# Nanobody design against a MADS-box protein

Helices and strands meet at this site, placing greasy and charged side chains close to an exposed backbone. A binder has to cover that mixed surface while compensating the polar groups it takes out of water. The target is a MADS-box domain-containing protein from Pentapetalae, possibly just one domain of it, and the binder is a nanobody. All structures and binding outcomes here come from computation, not from measurement.

Target sequence: MNIMVRGKIQMKRIENATSRQVTFSKRRNGLLKKAYELSVLCDAEVAVIIFSQKGRLYEFSSTEYVFLS

Starting nanobody: QVQLQESGGGLEQAGDSLRLSCAASGLTSSRNNRGWFRQAPGKEREFVAYISSSGSTTYYTNSVKGRFTISRDNAKNTVYLQMNSLKPEDTAVYYCARDDGPFISTDPDLYEYWGQGTQVTVSS

Predicted structure:
């Protein structure tokens, strides 16, 4: 269980499986969104590749080069 | 409103080929990433193949690499799945899906639009 402190989360594994999945989905979406924003707003070349615990792939690439294609 | 319609499913023998089509209507977005998923009885819906809007990026689940090819014809607003060397384990209902976002994913929850499915059955 994460301790909810303003501006920082204690870095340890979330033990509750449902809470872990909710946090993964939220953080994953935020990371991908930030990568996309960095690419568009700043003309940066960015690639982000995420595999979930179940092996699901989530990917952004600002170029047509993707890790697994 | 976006609508997707699969066609081309049927009964095949192992080793045969089959091509599925997914026609889309009601589309106005420049992003039009498409995927194929499949669901066998008693199993979760699983990712099969992805193609980007331009057709330049494709991705396949490992069990179909080298046998299946995803393609698109943007003039007809249609994507295809060419399935060669069919195996009994390819038996499933095949669904096409669409995502308008900038991300590639094998997670069905990230796809907003779905077809009704077409059955593919492969006998040994």
């Amino acid at each position: 269980m994460n301790i909810m402190v303003r501006g920082k989360i204690q870095m340890k594994r979330i033990e509750n499986a449902t809470s872990r999945q909710v946090t993964f989905s939220k953080r994953r979406n935020g990371l991908l969104k930030k990568a996309y924003e960095l690419s568009v707003l700043c003309d940066a070349e960015v690639a982000v590749i995420i595999f979930s615990q179940k092996g699901r792939l989530y990917e952004f690439s600002s170029t047509e080069y993707v890790f697994l294609s | 409103q976006v609508q997707l319609q699969e066609s081309g499913g049927g009964l095949e023998q192992a080793g045969d080929s089959l091509r599925l089509s997914c026609a889309a209507s009601g589309l106005t977005s420049s992003r039009n990433n498409r995927g194929w998923f499949r669901q066998a009885p008693g199993k979760e819906r699983e990712f099969v193949a992805y193609i980007s809007s331009s057709g330049s990026t494709t991705y396949y689940t490992n069990s179909v690499k080298g046998r299946f090819t995803i393609s698109r014809d943007n003039a007809k607003n249609t994507v295809y799945l060419q399935m060669n060397s069919l195996k009994p384990e390819d038996t499933a209902v095949y669904y096409c899906a669409r995502d308008d976002g900038p991300f590639i994913s094998t997670d069905p929850d990230l796809y907003e639009y779905w077809g009704q499915g077409t059955q593919v059955t492969v006998s040994s």

Numbering runs sequentially along each chain, without an antibody scheme. Mutations are always in the nanobody, and target residues are identified as such. Each variant is made from, and compared with, the parent sequence, meaning the best design up to that point.

## 1. Thr106Ser

Thr106 in CDR3 packs against target Leu57 and hydrogen-bonds to its backbone, including a main-chain pairing. Predicted affinity following Thr106Ser turns out far lower, and no reliable pose emerges. Serine keeps the hydroxyl but lacks the methyl group, so threonine's packing or its preference for an extended backbone probably matters.

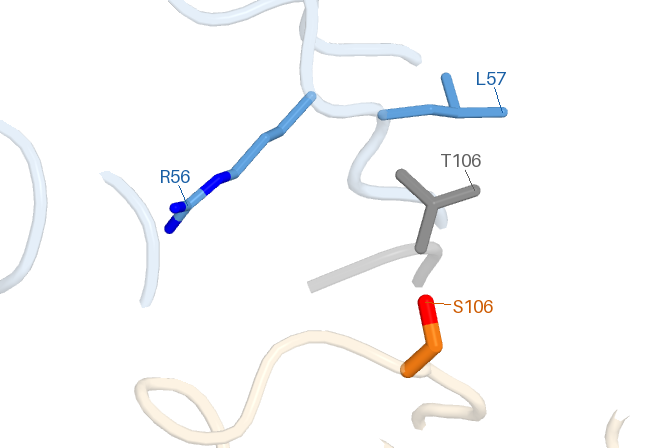
Thr106Ser near target Arg56 and Leu57, with the old side chain gray, the new one orange and target residues blue. In every panel, a dashed line is a polar contact in that particular model; the text follows the consensus of the predictions, so the two can differ.

## 2. Thr58Asp/Phe103Pro

Thr58 in CDR2 only grazes target Ser69, whereas Phe103 in CDR3 lies against target Leu32, Tyr36 and Phe60. The variant is predicted to associate much less readily than the parent and has no dependable placement. Losing an aromatic ring from a hydrophobic patch is the likelier cause, although the mutations are not tested separately.

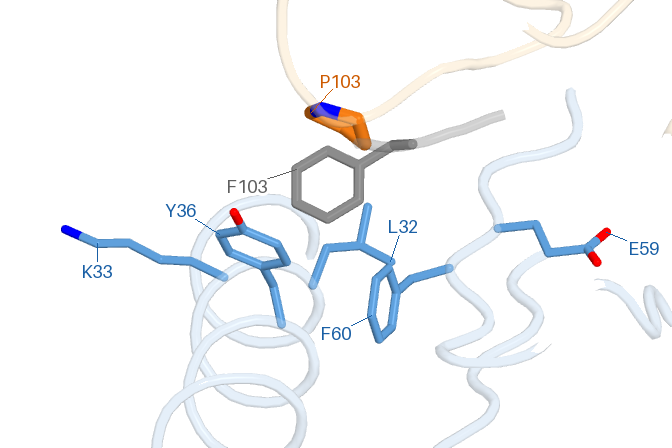
Phe103Pro, overlaid on the parent's pose, with target Leu32, Tyr36 and Phe60.

## 3. Pro108Arg

Pro108 in CDR3 rests against target Arg56. In the model, Pro108Arg behaves as a severely compromised binder, with an uncertain pose. The mutation sets one positive charge beside another and removes a ring that may hold the loop in shape.

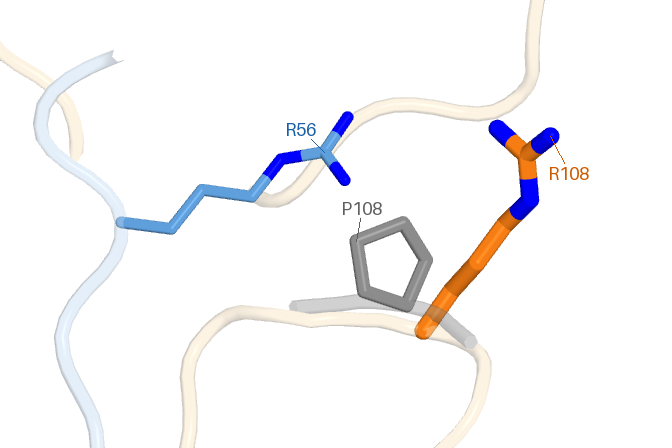
Pro108Arg beside target Arg56.

## 4. Ser105Asp

Ser105 in CDR3 hydrogen-bonds to the backbone of target Leu57. Computed affinity after Ser105Asp falls sharply, and the complex cannot be placed with confidence. Aspartate cannot donate a hydrogen bond as a hydroxyl does, and its charge may be costly to bury against the strand.

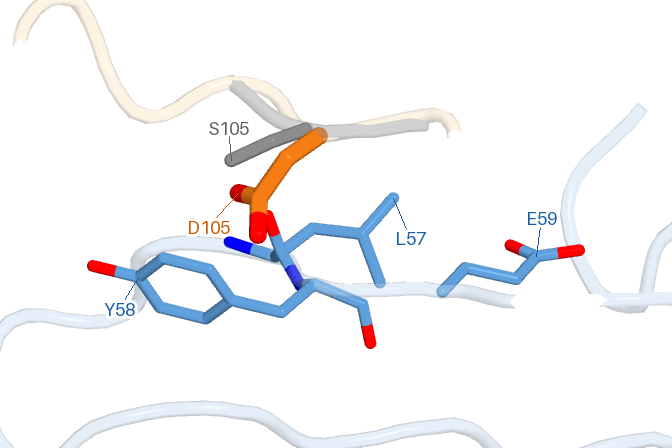
Ser105Asp, overlaid on the parent's pose, with target Leu57, Tyr58 and Glu59.

## 5. Tyr59Trp/Pro102Ile

Tyr59 in CDR2 contacts target Leu57 and Leu68, and Pro102 in CDR3 contacts target Tyr36 and Phe60. This variant is expected to associate less readily than the parent, and its pose is unreliable. Both replacements are hydrophobic, so greasiness alone seems insufficient, but either could be the poor fit.

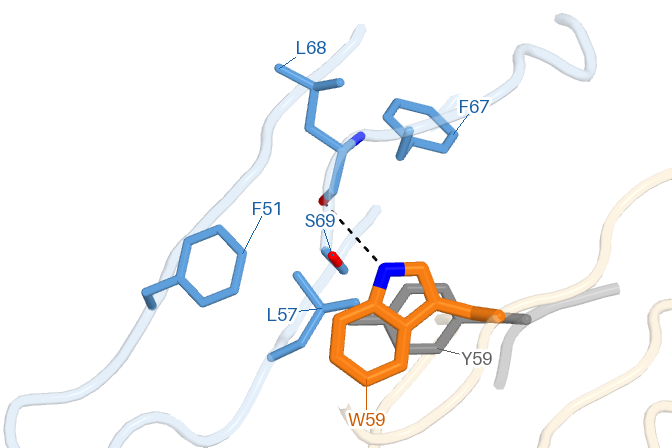
Tyr59Trp with target Phe51, Leu57 and Leu68.

## 6. Ser105Tyr/Thr106Asp

Ser105 and Thr106 both hydrogen-bond to the backbone of target Leu57. The double mutant is modelled as a far poorer binder, without a trustworthy pose. A bulky ring and a carboxylate probably cannot reproduce the close approach of two small hydroxyl side chains, though their separate effects are unknown.

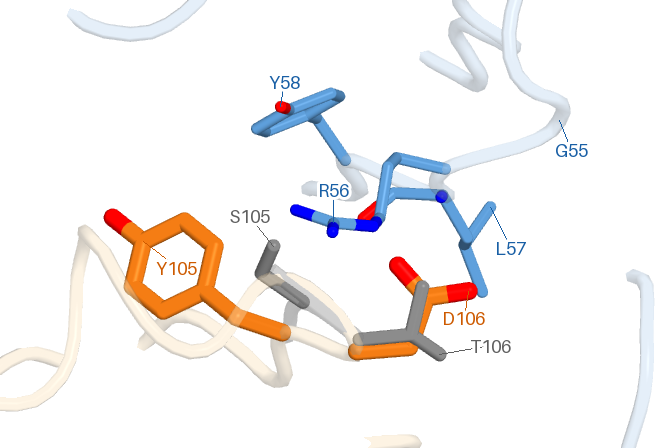
Ser105Tyr/Thr106Asp, overlaid on the parent's pose, along target Gly55 to Tyr58.

## 7. Ser105Ala

This mutation removes only the hydroxyl of Ser105, whose partner is the backbone of target Leu57. Predicted affinity turns out much lower, and no convincing complex forms. Since alanine adds neither bulk nor charge, the missing hydrogen bond is the simplest explanation.

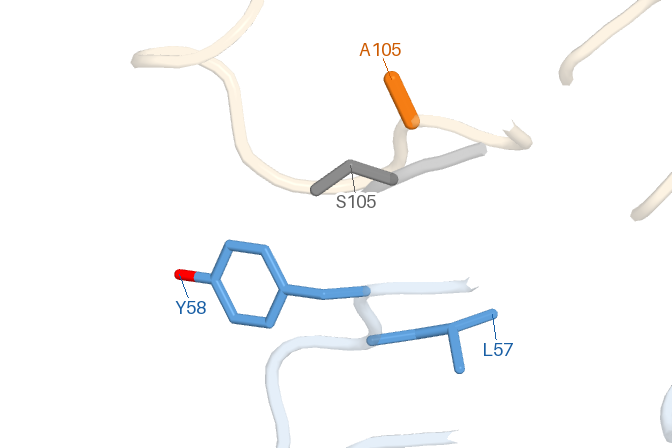
Ser105Ala, overlaid on the parent's pose, with target Leu57 and Tyr58.

## 8. Tyr59Arg

The ring of Tyr59 lies against target Leu57 and Leu68. The arginine variant is predicted to associate about as readily as the parent. Arg59 still contacts target Leu57 and adds a salt bridge to target Glu59, but the Leu68 contact goes, as does the hydrogen bond from binder Arg31 to target Tyr36. Gains and losses appear to cancel, and the starting design remains the parent.

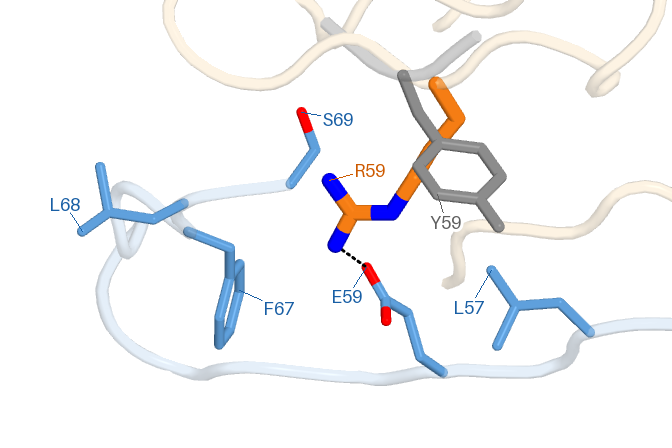
Tyr59Arg with target Leu57, Glu59 and Leu68.

## 9. Arg31Val/Asp107Thr

Arg31 in CDR1 hydrogen-bonds to target Tyr36. Asp107 in CDR3 packs against target Arg56 and Tyr58, forming a salt bridge with the first and a hydrogen bond with the second. The variant behaves computationally as a badly weakened binder with no secure pose. Losing the salt bridge is a plausible cause, but Arg31Val may contribute.

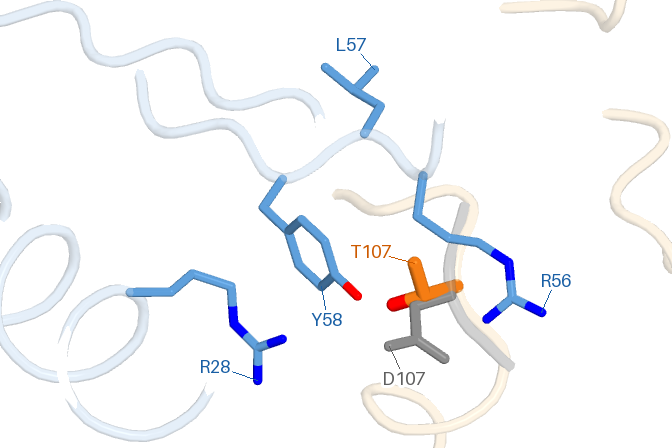
Asp107Thr, overlaid on the parent's pose, with target Arg56 and Tyr58.

## 10. Pro102Phe/Leu110Glu

Pro102 touches target Tyr36 and Phe60, while Leu110, also in CDR3, touches target Tyr58. Predicted affinity following Pro102Phe/Leu110Glu turns out higher, and this variant becomes the parent sequence.

Phe102 keeps proline's partners and also reaches target Leu32 and Lys33, while binder Phe103 trades target Tyr36 for Tyr58. Glu110 retains the contact with target Tyr58 and forms a salt bridge to target Arg28. Fuller hydrophobic coverage and the new charge pair could both help, and neither can be credited alone.

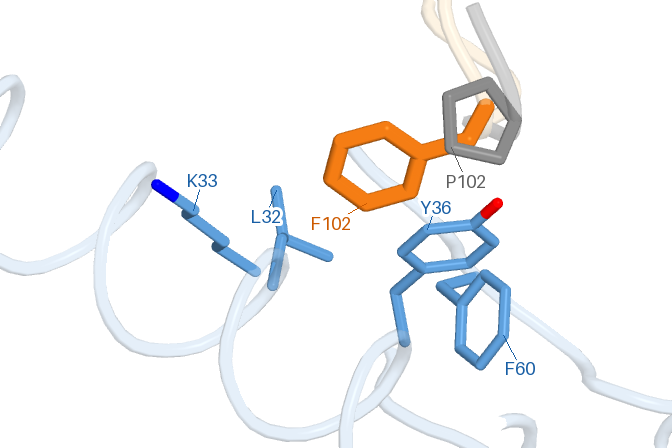
Pro102Phe with target Leu32, Lys33, Tyr36 and Phe60.

## 11. Ile104Leu

Ile104 in CDR3 makes a main-chain hydrogen bond with the backbone of target Glu59. The leucine variant is modelled as associating more readily and takes over as parent.

Leu104 preserves that bond and packs against target Glu59 and Tyr65. Binder Tyr50 gains packing and a hydrogen bond with target Glu59, and binder Ser105 now touches target Tyr58 while Phe103 loses that contact. Moving the branch one carbon outward seems to let the side chain and its surroundings fit more closely.

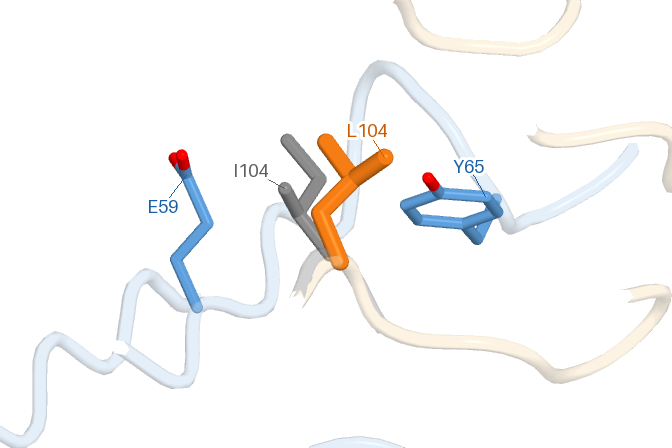
Ile104Leu with target Glu59 and Tyr65.

## 12. Ser54Gln

Ser54 in CDR2 hydrogen-bonds to target Glu64 through both backbone and side chain. Ser54Gln behaves in the model as roughly equivalent to the parent, which is retained. Gln54 packs against target Glu64 without those bonds, and binder Pro108 eases away from target Arg56. Neighboring CDR2 hydroxyls may be enough to satisfy the carboxylate.

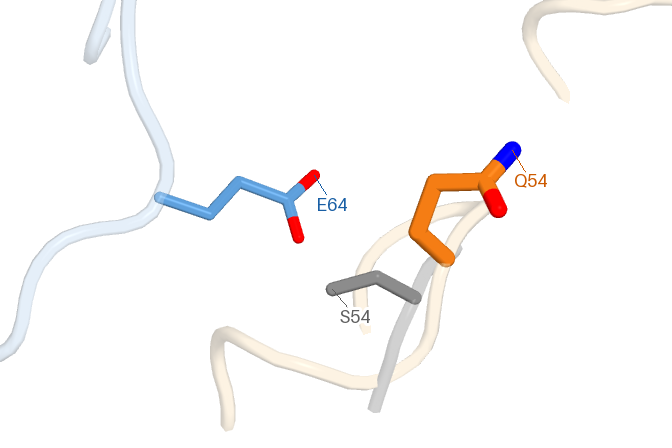
Ser54Gln beside target Glu64.

## 13. Ser105Thr

In the current parent, Ser105 bonds to the backbone of target Leu57 and touches target Tyr58. Computed affinity following Ser105Thr turns out higher, so the mutation is carried forward.

Thr105 makes the same contacts, while packing loosens between binder Pro108 and target Arg56, and between binder Glu110 and target Tyr58. The contacts therefore do not explain the gain. Threonine may favor the extended backbone while keeping the hydroxyl that alanine and aspartate lack.

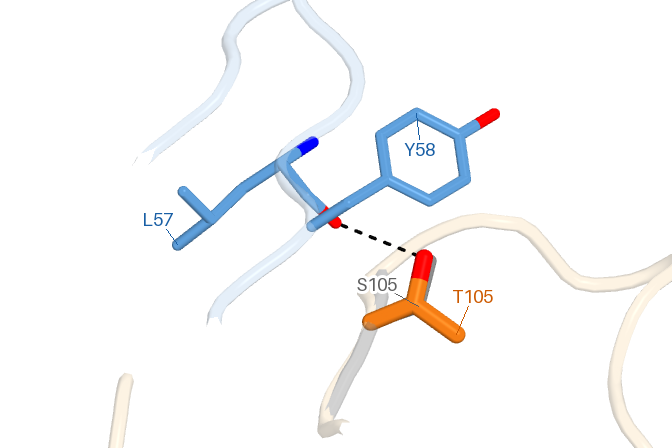
Ser105Thr with target Leu57 and Tyr58.

## 14. Thr105Asp

Thr105 holds the backbone of target Leu57 and sits against target Tyr58. The aspartate variant is predicted to associate far less readily, and its pose is unresolved. This echoes Ser105Asp, suggesting that the mutations gathered since cannot make up for replacing this hydroxyl with a charge.

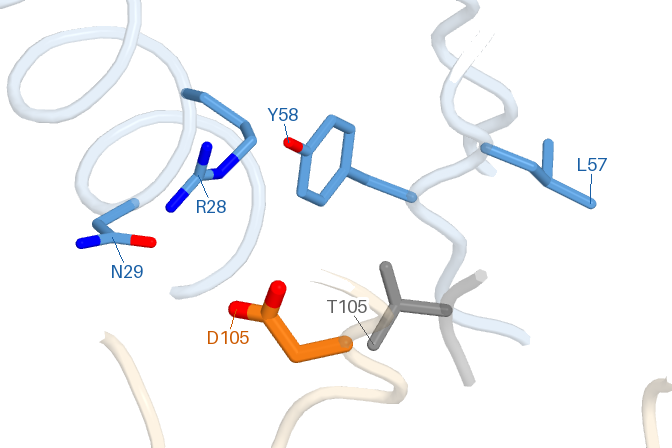
Thr105Asp with target Arg28, Asn29, Leu57 and Tyr58.

## 15. Ser54Lys

Ser54 again starts with its hydrogen bonds to target Glu64. Ser54Lys is modelled as a binder on a par with the parent and is not adopted. Lys54 bonds to the backbone of target Thr63 and packs against target Glu64 and Leu68, with no salt bridge despite the opposite charges. As with glutamine, the position appears able to swap one set of contacts for another.

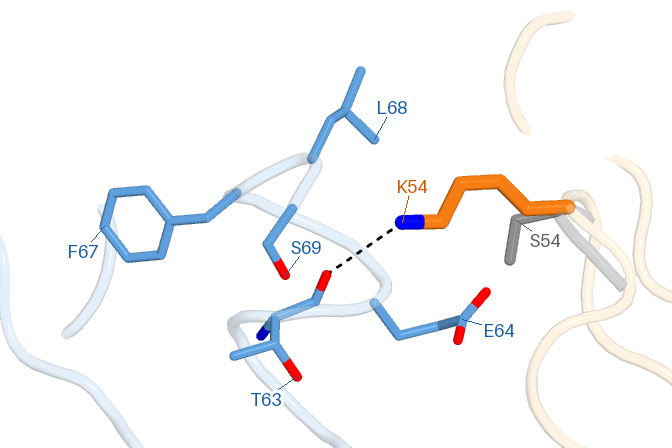
Ser54Lys with target Thr63, Glu64 and Leu68.

## 16. Phe102Met/Thr105Tyr

Phe102 spans target Leu32, Lys33, Tyr36 and Phe60, and Thr105 engages target Leu57 and Tyr58. Predicted affinity following the pair turns out far lower.

Met102 reaches only target Tyr36. Tyr105 touches target Tyr58 but loses the backbone hydrogen bond, presumably because its hydroxyl sits too far out. Although binder Thr106 gains packing on target Leu57, binder Arg31, Asn33 and Thr57 lose their hydrogen bonds to target Tyr36, Tyr65 and Glu64, respectively. Either mutation could drive this widespread disruption.

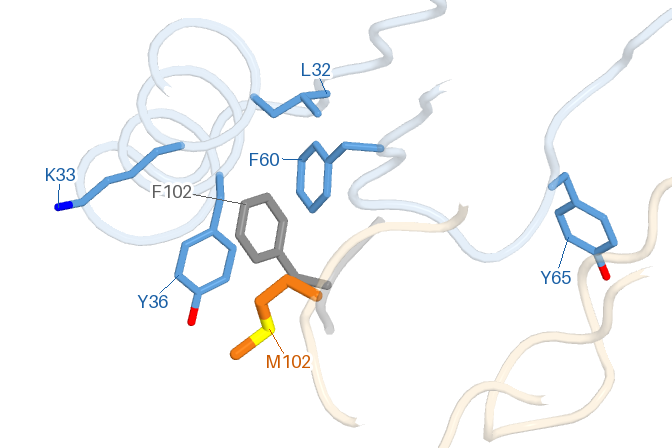
Phe102Met with target Leu32, Lys33, Tyr36 and Phe60.

## 17. Ser52Leu/Pro108Phe

Ser52 in CDR2 packs against and hydrogen-bonds to target Glu64, while Pro108 now only brushes target Arg56. The variant is expected to associate much less readily than the parent.

Leu52 gives up target Glu64 and scarcely reaches target Tyr65. Binder Asn33 loses its hydrogen bond to that tyrosine, and binder Tyr50 lets go of target Glu59. New packing, by Phe108 on target Arg56 and Leu104 on target Leu57, does not compensate. Leucine may disturb the polar network, but losing the proline could also be costly.

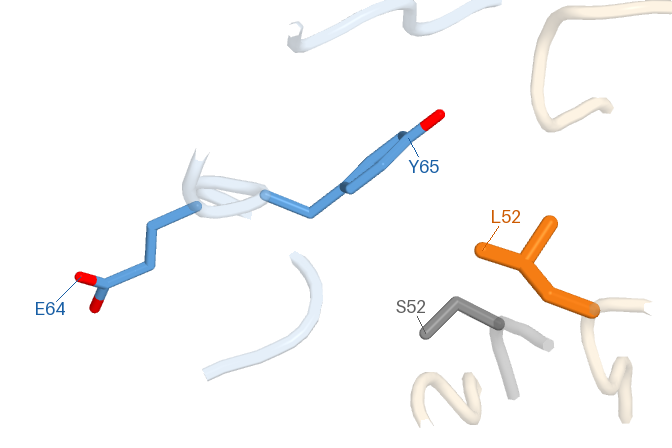
Ser52Leu with target Glu64 and Tyr65.

## 18. Ser56Gly/Glu112Ala

Ser56 in CDR2 hydrogen-bonds to target Glu64, and Glu112 in CDR3 has no lasting contact with the target. The variant behaves as a near equivalent of the parent in the prediction and is not kept. Gly56 hardly meets target Glu64, and Ala112 stays out of the interface. This hydrogen bond seems dispensable while other donors surround the glutamate.

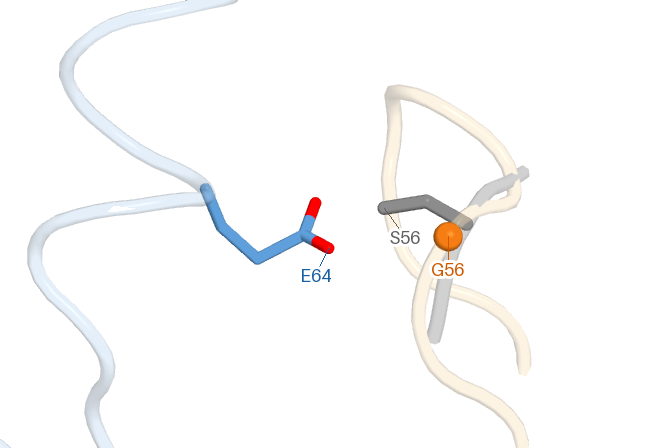
Ser56Gly beside target Glu64.

## 19. Pro108Leu

Pro108 makes only glancing contact with target Arg56. Computed affinity following Pro108Leu turns out lower. Leu108 finds no stable partner, and binder Ser52 loses its packing against target Glu64. Every variant that replaces this proline fares worse, which suggests that its value lies in shaping the loop.

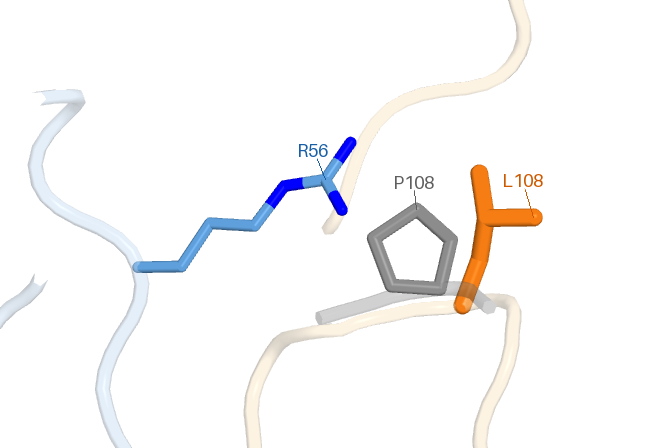
Pro108Leu near target Arg56.

## The resulting design

The best design overall is Pro102Phe/Ile104Leu/Ser105Thr/Leu110Glu, with all four mutations in CDR3. It is predicted to bind far better than the starting nanobody, and its interface is modelled with confidence.

Final sequence: QVQLQESGGGLEQAGDSLRLSCAASGLTSSRNNRGWFRQAPGKEREFVAYISSSGSTTYYTNSVKGRFTISRDNAKNTVYLQMNSLKPEDTAVYYCARDDGFFLTTDPDEYEYWGQGTQVTVSS

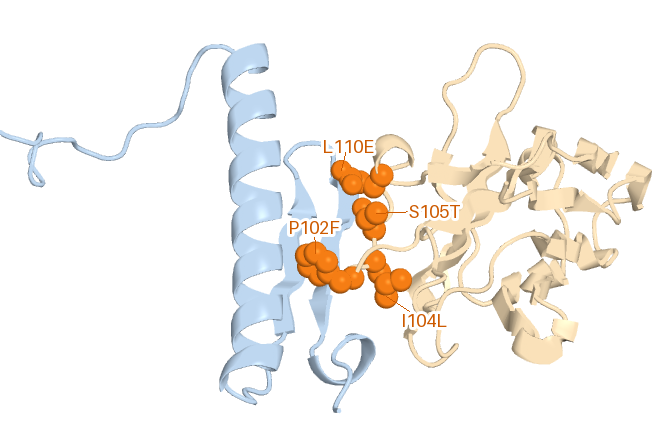
The whole final complex, with the target pale blue, the binder pale orange and side chains that differ from the start as orange spheres.

## What this target wants from a binder

The predictions favor a CDR3 that pairs with the target strand at Leu57 and Glu59, through the backbone of binder positions 106 and 104. Leucine suits 104, and threonine suits both 105 and 106. Position 105 appears to need a short hydroxyl side chain, while at 106 even serine falls short.

Beside the strand, the preferred design places phenylalanines at 102 and 103 over target Leu32, Tyr36 and Phe60. Acidic binder residues meet the target's arginines, with Asp107 and Asp109 at Arg56 and Glu110 at Arg28. These assignments are less certain, since none is tested by a single mutation.

CDR1 and CDR2 supply polar contacts, including binder Asn33 to target Tyr65, Tyr50 to target Glu59, and a cluster of hydroxyls around target Glu64. Binder positions 54, 56 and 59 tolerate some substitutions, with no predicted gain.

The predictions argue against removing the hydroxyl or adding an acid at 105, trimming Thr106 and replacing Pro108. More tentatively, they disfavor bulk at 52 or 105 and the loss of Phe102, Phe103 or Asp107.